The binder covered a largely helical surface of the plasmid maintenance system antidote protein from Rhodospirillaceae, where a hydrophobic stretch is bordered by charged side chains and short loops. All structures and changes in binding described here were computed, and none was measured.

Target sequence: MSIPAGKSSVLVHPGRLLRREMEARGLSATALAGALHVSPERIRGIINGKRPITYDTALRLGRYLGTGPELWAGMQRDYNLLAAQLAHGAQIEREVQPAPRDWDLLEPLAE

Starting binder: MEEEEEERRELVEEAKRLREELIEIFRRRGEDDDMLEYLIKLASGIVSAASSGSLSLPTIRSFIRYLRSQLRRYQ

Structure prediction before any mutation:
Amino acid sequence: MSIPAGKSSVLVHPGRLLRREMEARGLSATALAGALHVSPERIRGIINGKRPITYDTALRLGRYLGTGPELWAGMQRDYNLLAAQLAHGAQIEREVQPAPRDWDLLEPLAE
Amino acid sequence: MEEEEEERRELVEEAKRLREELIEIFRRRGEDDDMLEYLIKLASGIVSAASSGSLSLPTIRSFIRYLRSQLRRYQ
Repeated sequence: MSIPAGKSSVLVHPGRLLRREMEARGLSATALAGALHVSPERIRGIINGKRPITYDTALRLGRYLGTGPELWAGMQRDYNLLAAQLAHGAQIEREVQPAPRDWDLLEPLAE
Repeated sequence: MEEEEEERRELVEEAKRLREELIEIFRRRGEDDDMLEYLIKLASGIVSAASSGSLSLPTIRSFIRYLRSQLRRYQ
């Protein structure tokens, strides 16, 4: 399976959303890092698309920004899944077969 | 204030409309469009956060522009 030109441009690293929210709120990476009690390098890595938002970071962001953690954790999950699908999906489809769907028809012999 | 609340409402409604368009396209195309599923999940998260008032208006506007640009892939 080939990846059409521009497929990687669909991916939005959650750091882009964080960067825009920081800009809207007037928060520098240093100020946000201080508020979250994390290193500024963690924040810079996230907003530059170089680091994932971990669950720890999502909880800190959710509390500080008032969004709750699921926005950040969910975006990271969805990003990771699509990236993995684009990179490995065809190989996985060749190697792994779906389980049979006839388990509802198994006879109840252990009654 | 009131003007900001009205714009938020309009932006949330636009984000919902874009999500519905994505869902309609997904239904017509059937299975196996991982990018479309991703876009629908992303839109759903933004609609939720925007509806609760937890995202700034500039961020919501930027995201709506992104969704519109991606929708062009399917026209």

The 75-residue binder faced the target with its second and third helices and the loop between them. Each mutant was compared with the parent sequence, the best design up to that point, and its mutations were dropped unless stated otherwise. Residues are the binder's unless assigned to the target.

## Mutant 1

Lys41→Leu with Pro58→Ala was predicted to diminish binding sharply. In the parent, Lys41 of helix 2 lay against target Asp78, and Pro58 of helix 3 against target Ala24. The mutant could not be placed reliably on the target. Losing a positive charge beside an aspartate may have contributed, but the two mutations could not be separated.

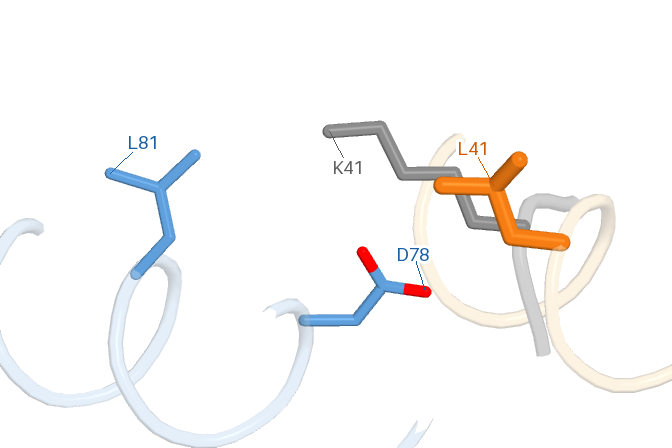
Lys41→Leu beside target Asp78 and Leu81, with the old side chain gray, the new one orange and target residues blue. Only one of the repeated predictions is pictured each time, with dashes for its possible hydrogen bonds; the text follows the consensus of the predictions, so the two can differ.

## Mutant 2

Leu55→Phe and Arg73→Gln together were expected to hurt badly. Loop residue Leu55 had only grazed target Glu21, Thr67 and Leu71, while Arg73 in helix 3 had hydrogen-bonded to target Gly6 and Ser9 and rested on Val10. No dependable binding arrangement emerged, leaving the cause unresolved.

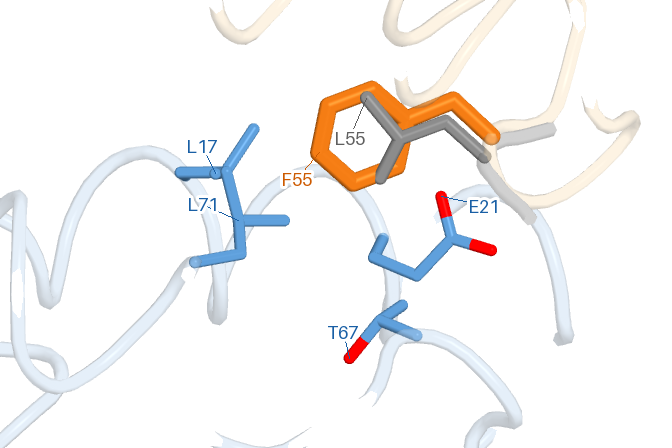
Leu55→Phe with target Leu17, Glu21, Thr67 and Leu71.

## Mutant 3

Lys41→Arg left predicted binding essentially unchanged. Arginine kept the contact with target Asp78 and added a salt bridge, while Thr59 lost a hydrogen bond to the backbone of target Glu21 and gained contact with Arg20. Either positive side chain appeared to suit this position.

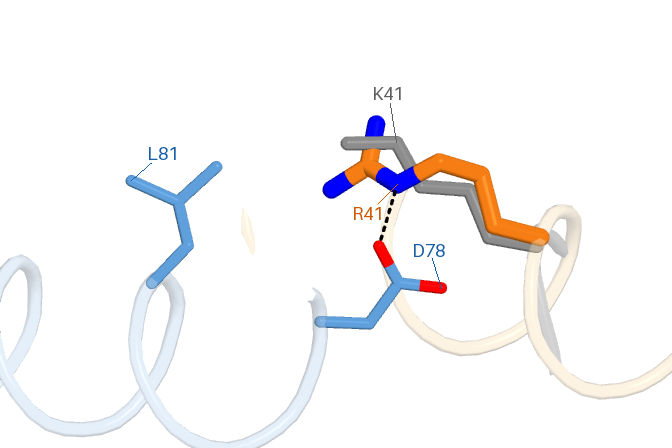
Lys41→Arg beside target Asp78 and Leu81.

## Mutant 4

Combining Ser62→Tyr with Arg73→Leu was predicted to diminish binding. In helix 3, Tyr62 traded serine's hydrogen bond to target Arg20 for one to Arg16. Leu73 met target Lys7 in place of arginine's partners, and both Met35 and Tyr38 left target Val10. That lost packing may have outweighed new contacts from Phe63 to target Leu17 and Met75.

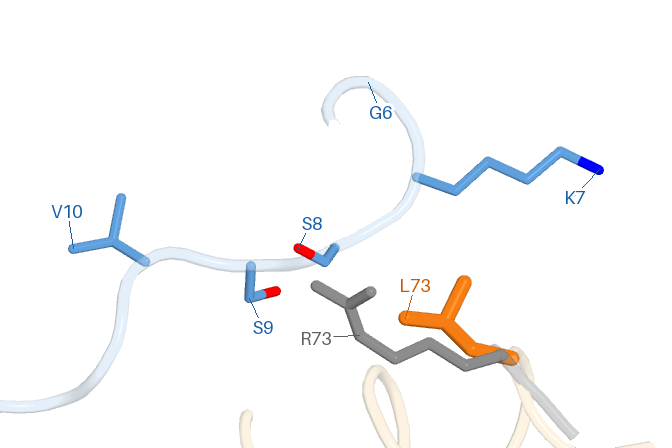
Arg73→Leu with target Gly6 through Val10.

## Mutant 5

Asp34→Gly plus Ser56→Glu was expected to hurt considerably. Gly34, in helix 2, gave up most of the contact with target Gln85. In the loop, Glu56 kept its backbone hydrogen bond to target Glu21 but replaced serine's side-chain bond with a nearby negative charge. Ile46 and Thr59 also left target Leu17. Charge repulsion and a more flexible helix were both plausible causes.

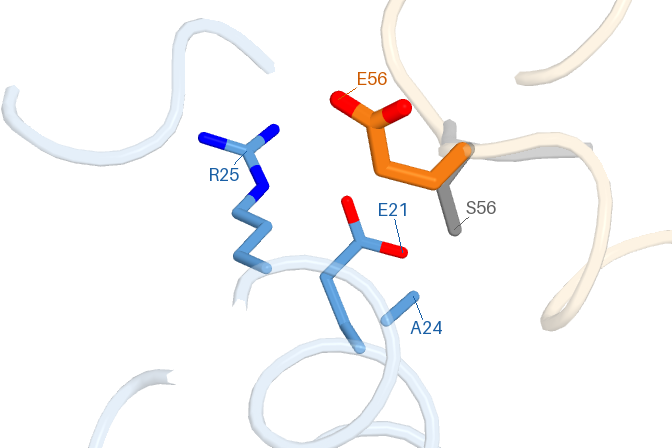
Ser56→Glu with target Glu21, Ala24 and Arg25.

## Mutant 6

Asp34→Pro with Ser52→Arg was predicted to boost binding, and this mutant became the parent sequence. Pro34 preserved the contact with target Gln85 and may have stiffened the start of helix 2. At the other end of that helix, Arg52 hydrogen-bonded to the backbone of target Thr67, where the short serine had lacked a consistent partner. Neither mutation could be credited alone.

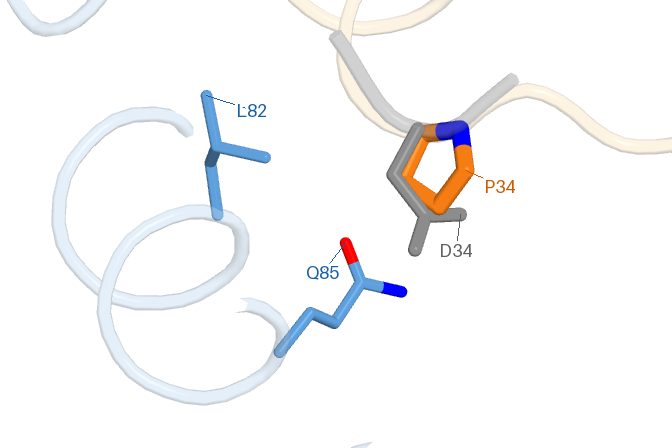
Asp34→Pro beside target Leu82 and Gln85.

## Mutant 7

Ser56→Ala was expected neither to help nor to hurt. Alanine lost the side-chain hydrogen bond to target Glu21 but retained the one made by its backbone, suggesting that the hydroxyl was dispensable.

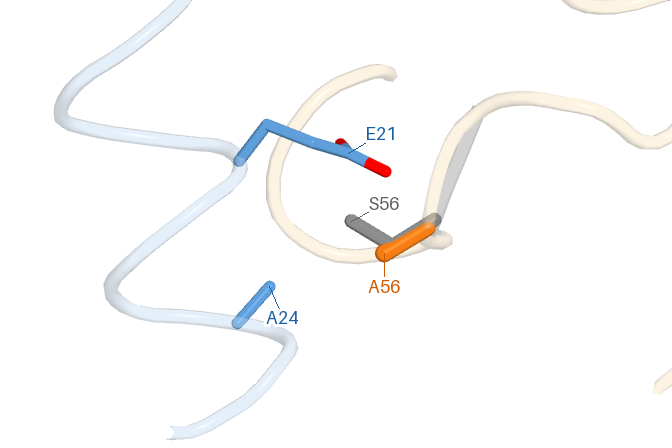
Ser56→Ala beside target Glu21 and Ala24.

## Mutant 8

Thr59→Tyr was predicted to diminish binding severely. Threonine, in helix 3, had nestled against target Leu17 and Arg20 and hydrogen-bonded to Glu21. With tyrosine, the position of the binder became uncertain, probably because the ring was too large for this close-fitting site.

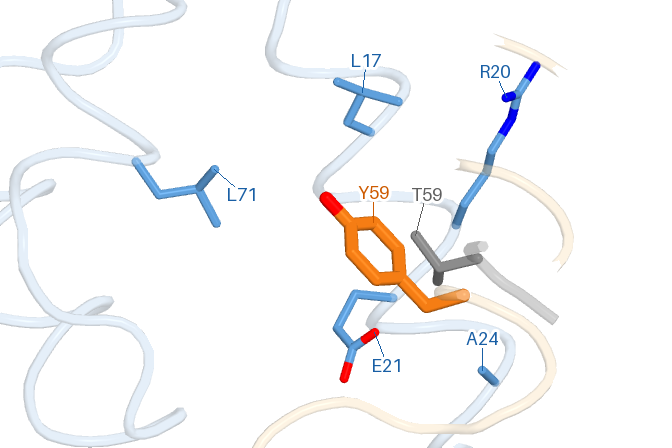
Thr59→Tyr among target Leu17, Arg20, Glu21, Ala24 and Leu71.

## Mutant 9

Leu39→Gln made little difference to predicted binding. Glutamine still lay against target Val10, although Gln70 lost its own contact there. This helix 2 position apparently tolerated a polar side chain of similar size.

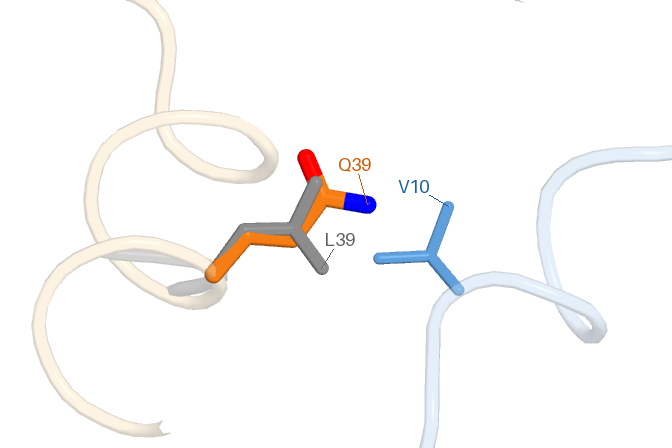
Leu39→Gln beside target Val10.

## Mutant 10

On its own, Arg73→Gln had no clear effect on predicted binding. The hydrogen bonds to target Gly6 and Ser9 disappeared and nothing lasting replaced them, so they seemed to contribute little. In hindsight, this cast suspicion on Leu55→Phe in mutant 2, although the parent had since changed.

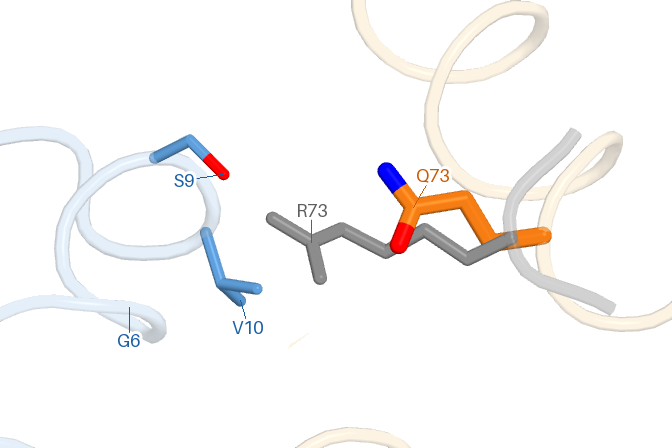
Arg73→Gln with target Gly6, Ser9 and Val10.

## Mutant 11

Tyr38→Glu paired with Arg73→His was expected to hurt greatly. Tyr38, in helix 2, had touched target Val10, Leu11, Asp78 and Leu82 and hydrogen-bonded to the backbone of Val12. The mutant yielded no trustworthy complex. Because Arg73's hydrogen bonds had been dispensable, the likelier cause was exchanging this well-packed ring for an acid near target Asp78, though histidine may have contributed.

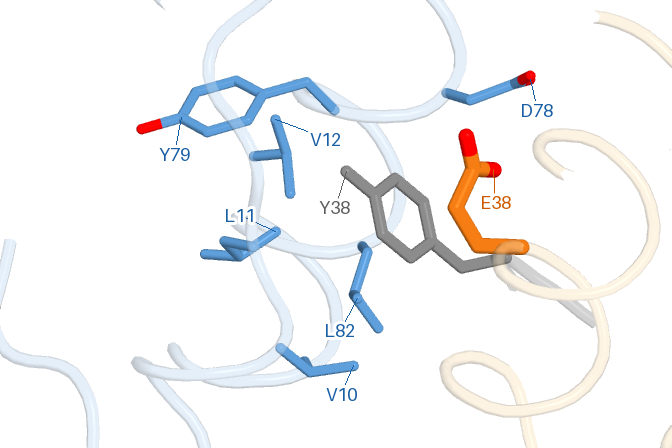
Tyr38→Glu, laid onto the parent's pose, with target Val10, Leu11, Val12, Asp78, Tyr79 and Leu82.

## Mutant 12

Leu55→Met with Arg73→Gln was predicted to diminish binding markedly. Met55 pressed against target Leu71, which leucine had only brushed, and Gln73 again had no lasting partner. Farther away, Met35 left target Lys7, and Tyr38 and Leu39 left Val10. Since Arg73→Gln alone was neutral in this parent, methionine was implicated, perhaps by shifting how the binder sat.

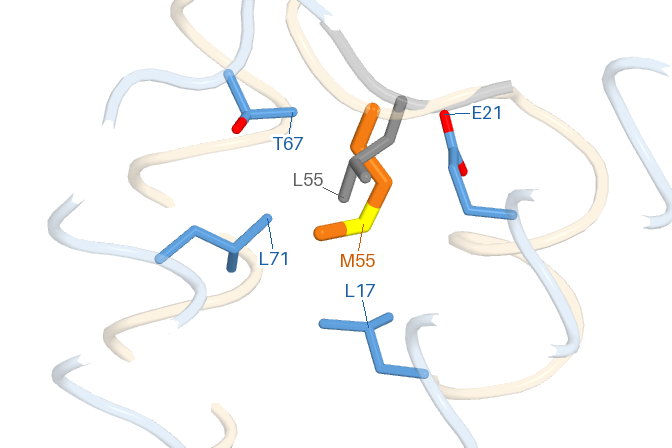
Leu55→Met with target Leu17, Glu21, Thr67 and Leu71.

## Mutant 13

With Arg52→His and Tyr66→Phe, predicted binding stayed about level. His52 lost the hydrogen bond to target Thr67. Phe66, in helix 3, lost the one to the backbone of target Val10 but kept its ring against Val12. Neither bond appeared essential.

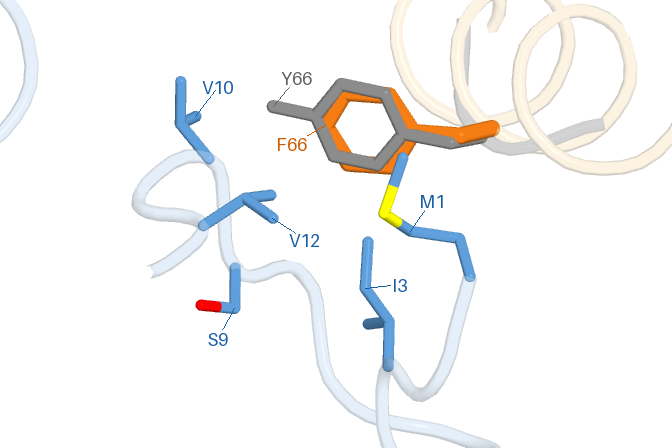
Tyr66→Phe with target Met1, Ile3, Ser9, Val10 and Val12.

## Mutant 14

Arg73→Val was expected to hurt. Valine exchanged the hydrogen bonds to target Gly6 and Ser9 for contacts with Lys7 and Ser8. As in the mutant carrying Leu73, Met35 and Tyr38 lost target Val10. An aliphatic side chain here may have drawn this segment of the target into a less favorable arrangement, which polar glutamine alone had not done.

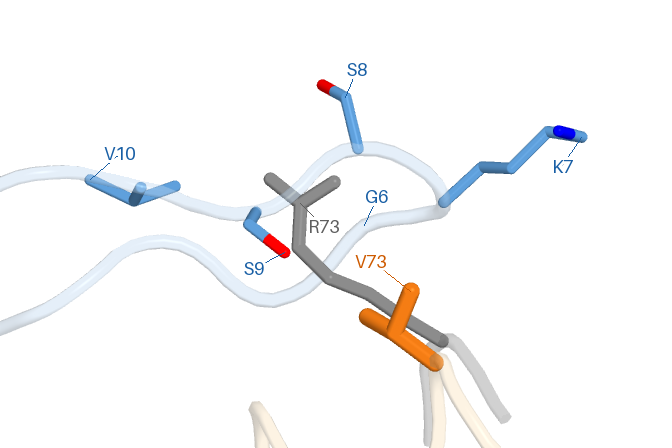
Arg73→Val with target Gly6 through Val10.

## Mutant 15

Ser54→Gly was expected to help and was carried into the parent sequence. This loop residue kept its backbone hydrogen bond to target Arg25 and gave up its contact with target Thr67, against which Ala49, Arg52 and Leu55 now settled. Glycine's small size and backbone freedom probably let the loop fit more closely.

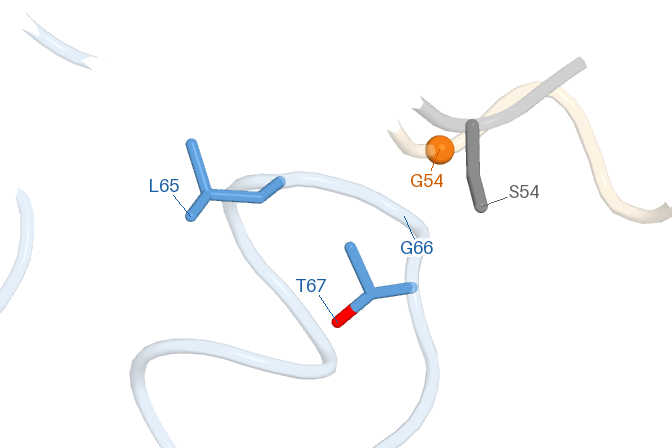
Ser54→Gly with target Leu65, Gly66 and Thr67.

## Mutant 16

Tyr38→His and Gly45→Asp were jointly predicted to diminish binding steeply. Of tyrosine's partners, histidine retained only target Leu82. Asp45, also in helix 2, pushed against target Leu71, which glycine had scarcely reached, and brought a negative charge near target Asp78. Lost packing, repulsion or both could have been responsible.

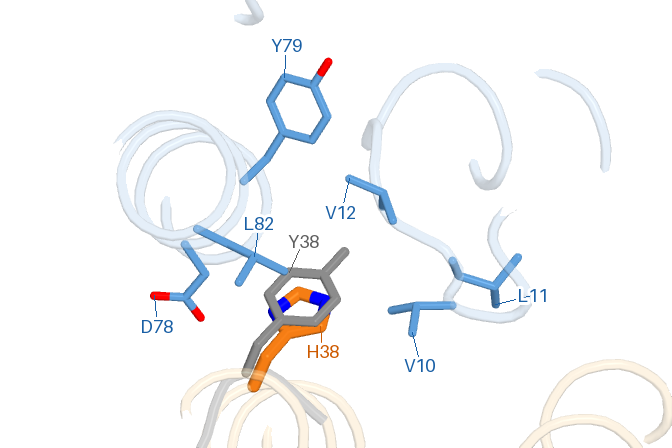
Tyr38→His with target Val10, Leu11, Val12, Asp78, Tyr79 and Leu82.

## Mutant 17

Leu42→Ala together with Arg52→Trp was expected to hurt substantially. Ala42, in helix 2, no longer reached target Met75, and Trp52 did not keep arginine's contact with target Thr67. Tyr38 and Leu39 also left target Val10. As position 52 had tolerated histidine without a contact, a hydrophobic gap at 42 seemed the likelier cause, though tryptophan's bulk could not be excluded.

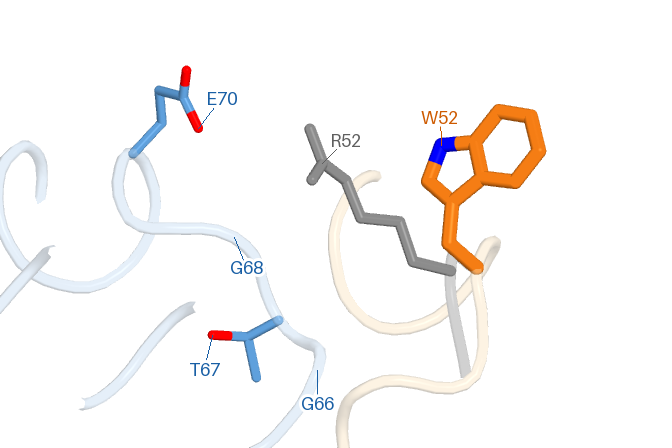
Arg52→Trp with target Gly66, Thr67, Gly68 and Glu70.

## Mutant 18

Tyr66→Ile was predicted to diminish binding strongly. Isoleucine lost the hydrogen bond to target Val10 and only skimmed Val12, while Ile46 left target Leu17. Phenylalanine had been tolerated without that bond, which suggested that the reach and flat shape of the ring mattered most.

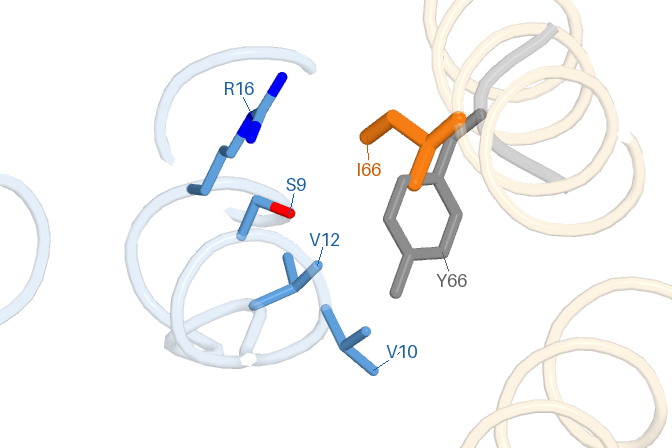
Tyr66→Ile with target Ser9, Val10, Val12 and Arg16.

## Mutant 19

Lys41→Leu alone was expected to hurt. Leucine still touched target Asp78, so no lost contact explained the result. Given that arginine had been tolerated, the aspartate probably favored a positive neighbor even without a direct salt bridge.

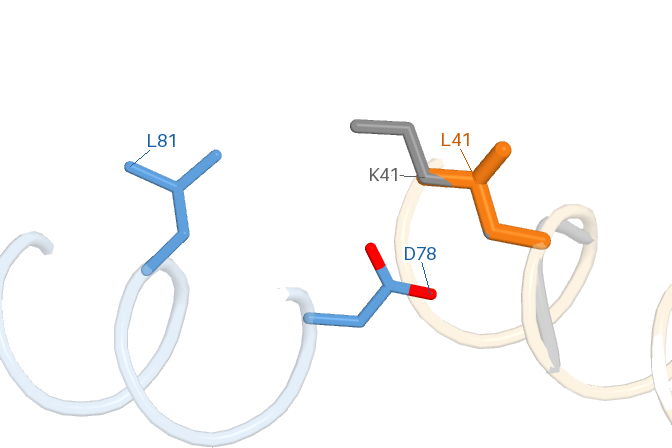
Lys41→Leu beside target Asp78 and Leu81.

## The resulting design

The best design was mutant 15, which carried Asp34→Pro, Ser52→Arg and Ser54→Gly. It was predicted to bind better than the starting binder, through a confidently modelled interface.

Final binder: MEEEEEERRELVEEAKRLREELIEIFRRRGEDDPMLEYLIKLASGIVSAASRGGLSLPTIRSFIRYLRSQLRRYQ

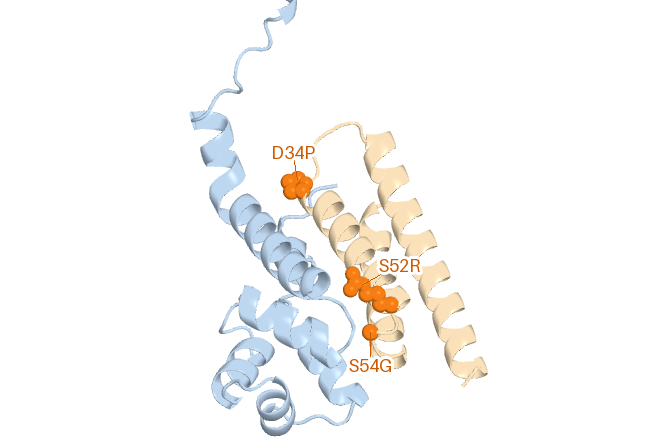
The final complex, with the target pale blue, the binder pale orange and the side chains that differ from the start as orange spheres.

## What the predictions favored

The predictions favored an aromatic ring at position 66 against target Val12, a small residue such as Thr59 beside target Leu17 and Glu21, and a positive side chain at 41 facing target Asp78. Glycine at 54 was preferred for seating the loop against target Thr67, and Pro34 and Arg52 were favored as a pair. Evidence from double mutants also supported keeping Tyr38 across target Val10, Leu11 and Leu82, Leu42 against target Met75, and leucine at 55.

Positions 39, 56 and 73 accepted glutamine, alanine and glutamine, respectively, and several side-chain hydrogen bonds seemed less important than close packing. The predictions argued against a large ring at 59 and aliphatic residues at 41, 66 or 73. Less certainly, they also disfavored methionine or phenylalanine at 55 and acidic residues at 38, 45 or 56, near the target's Asp78 and Glu21.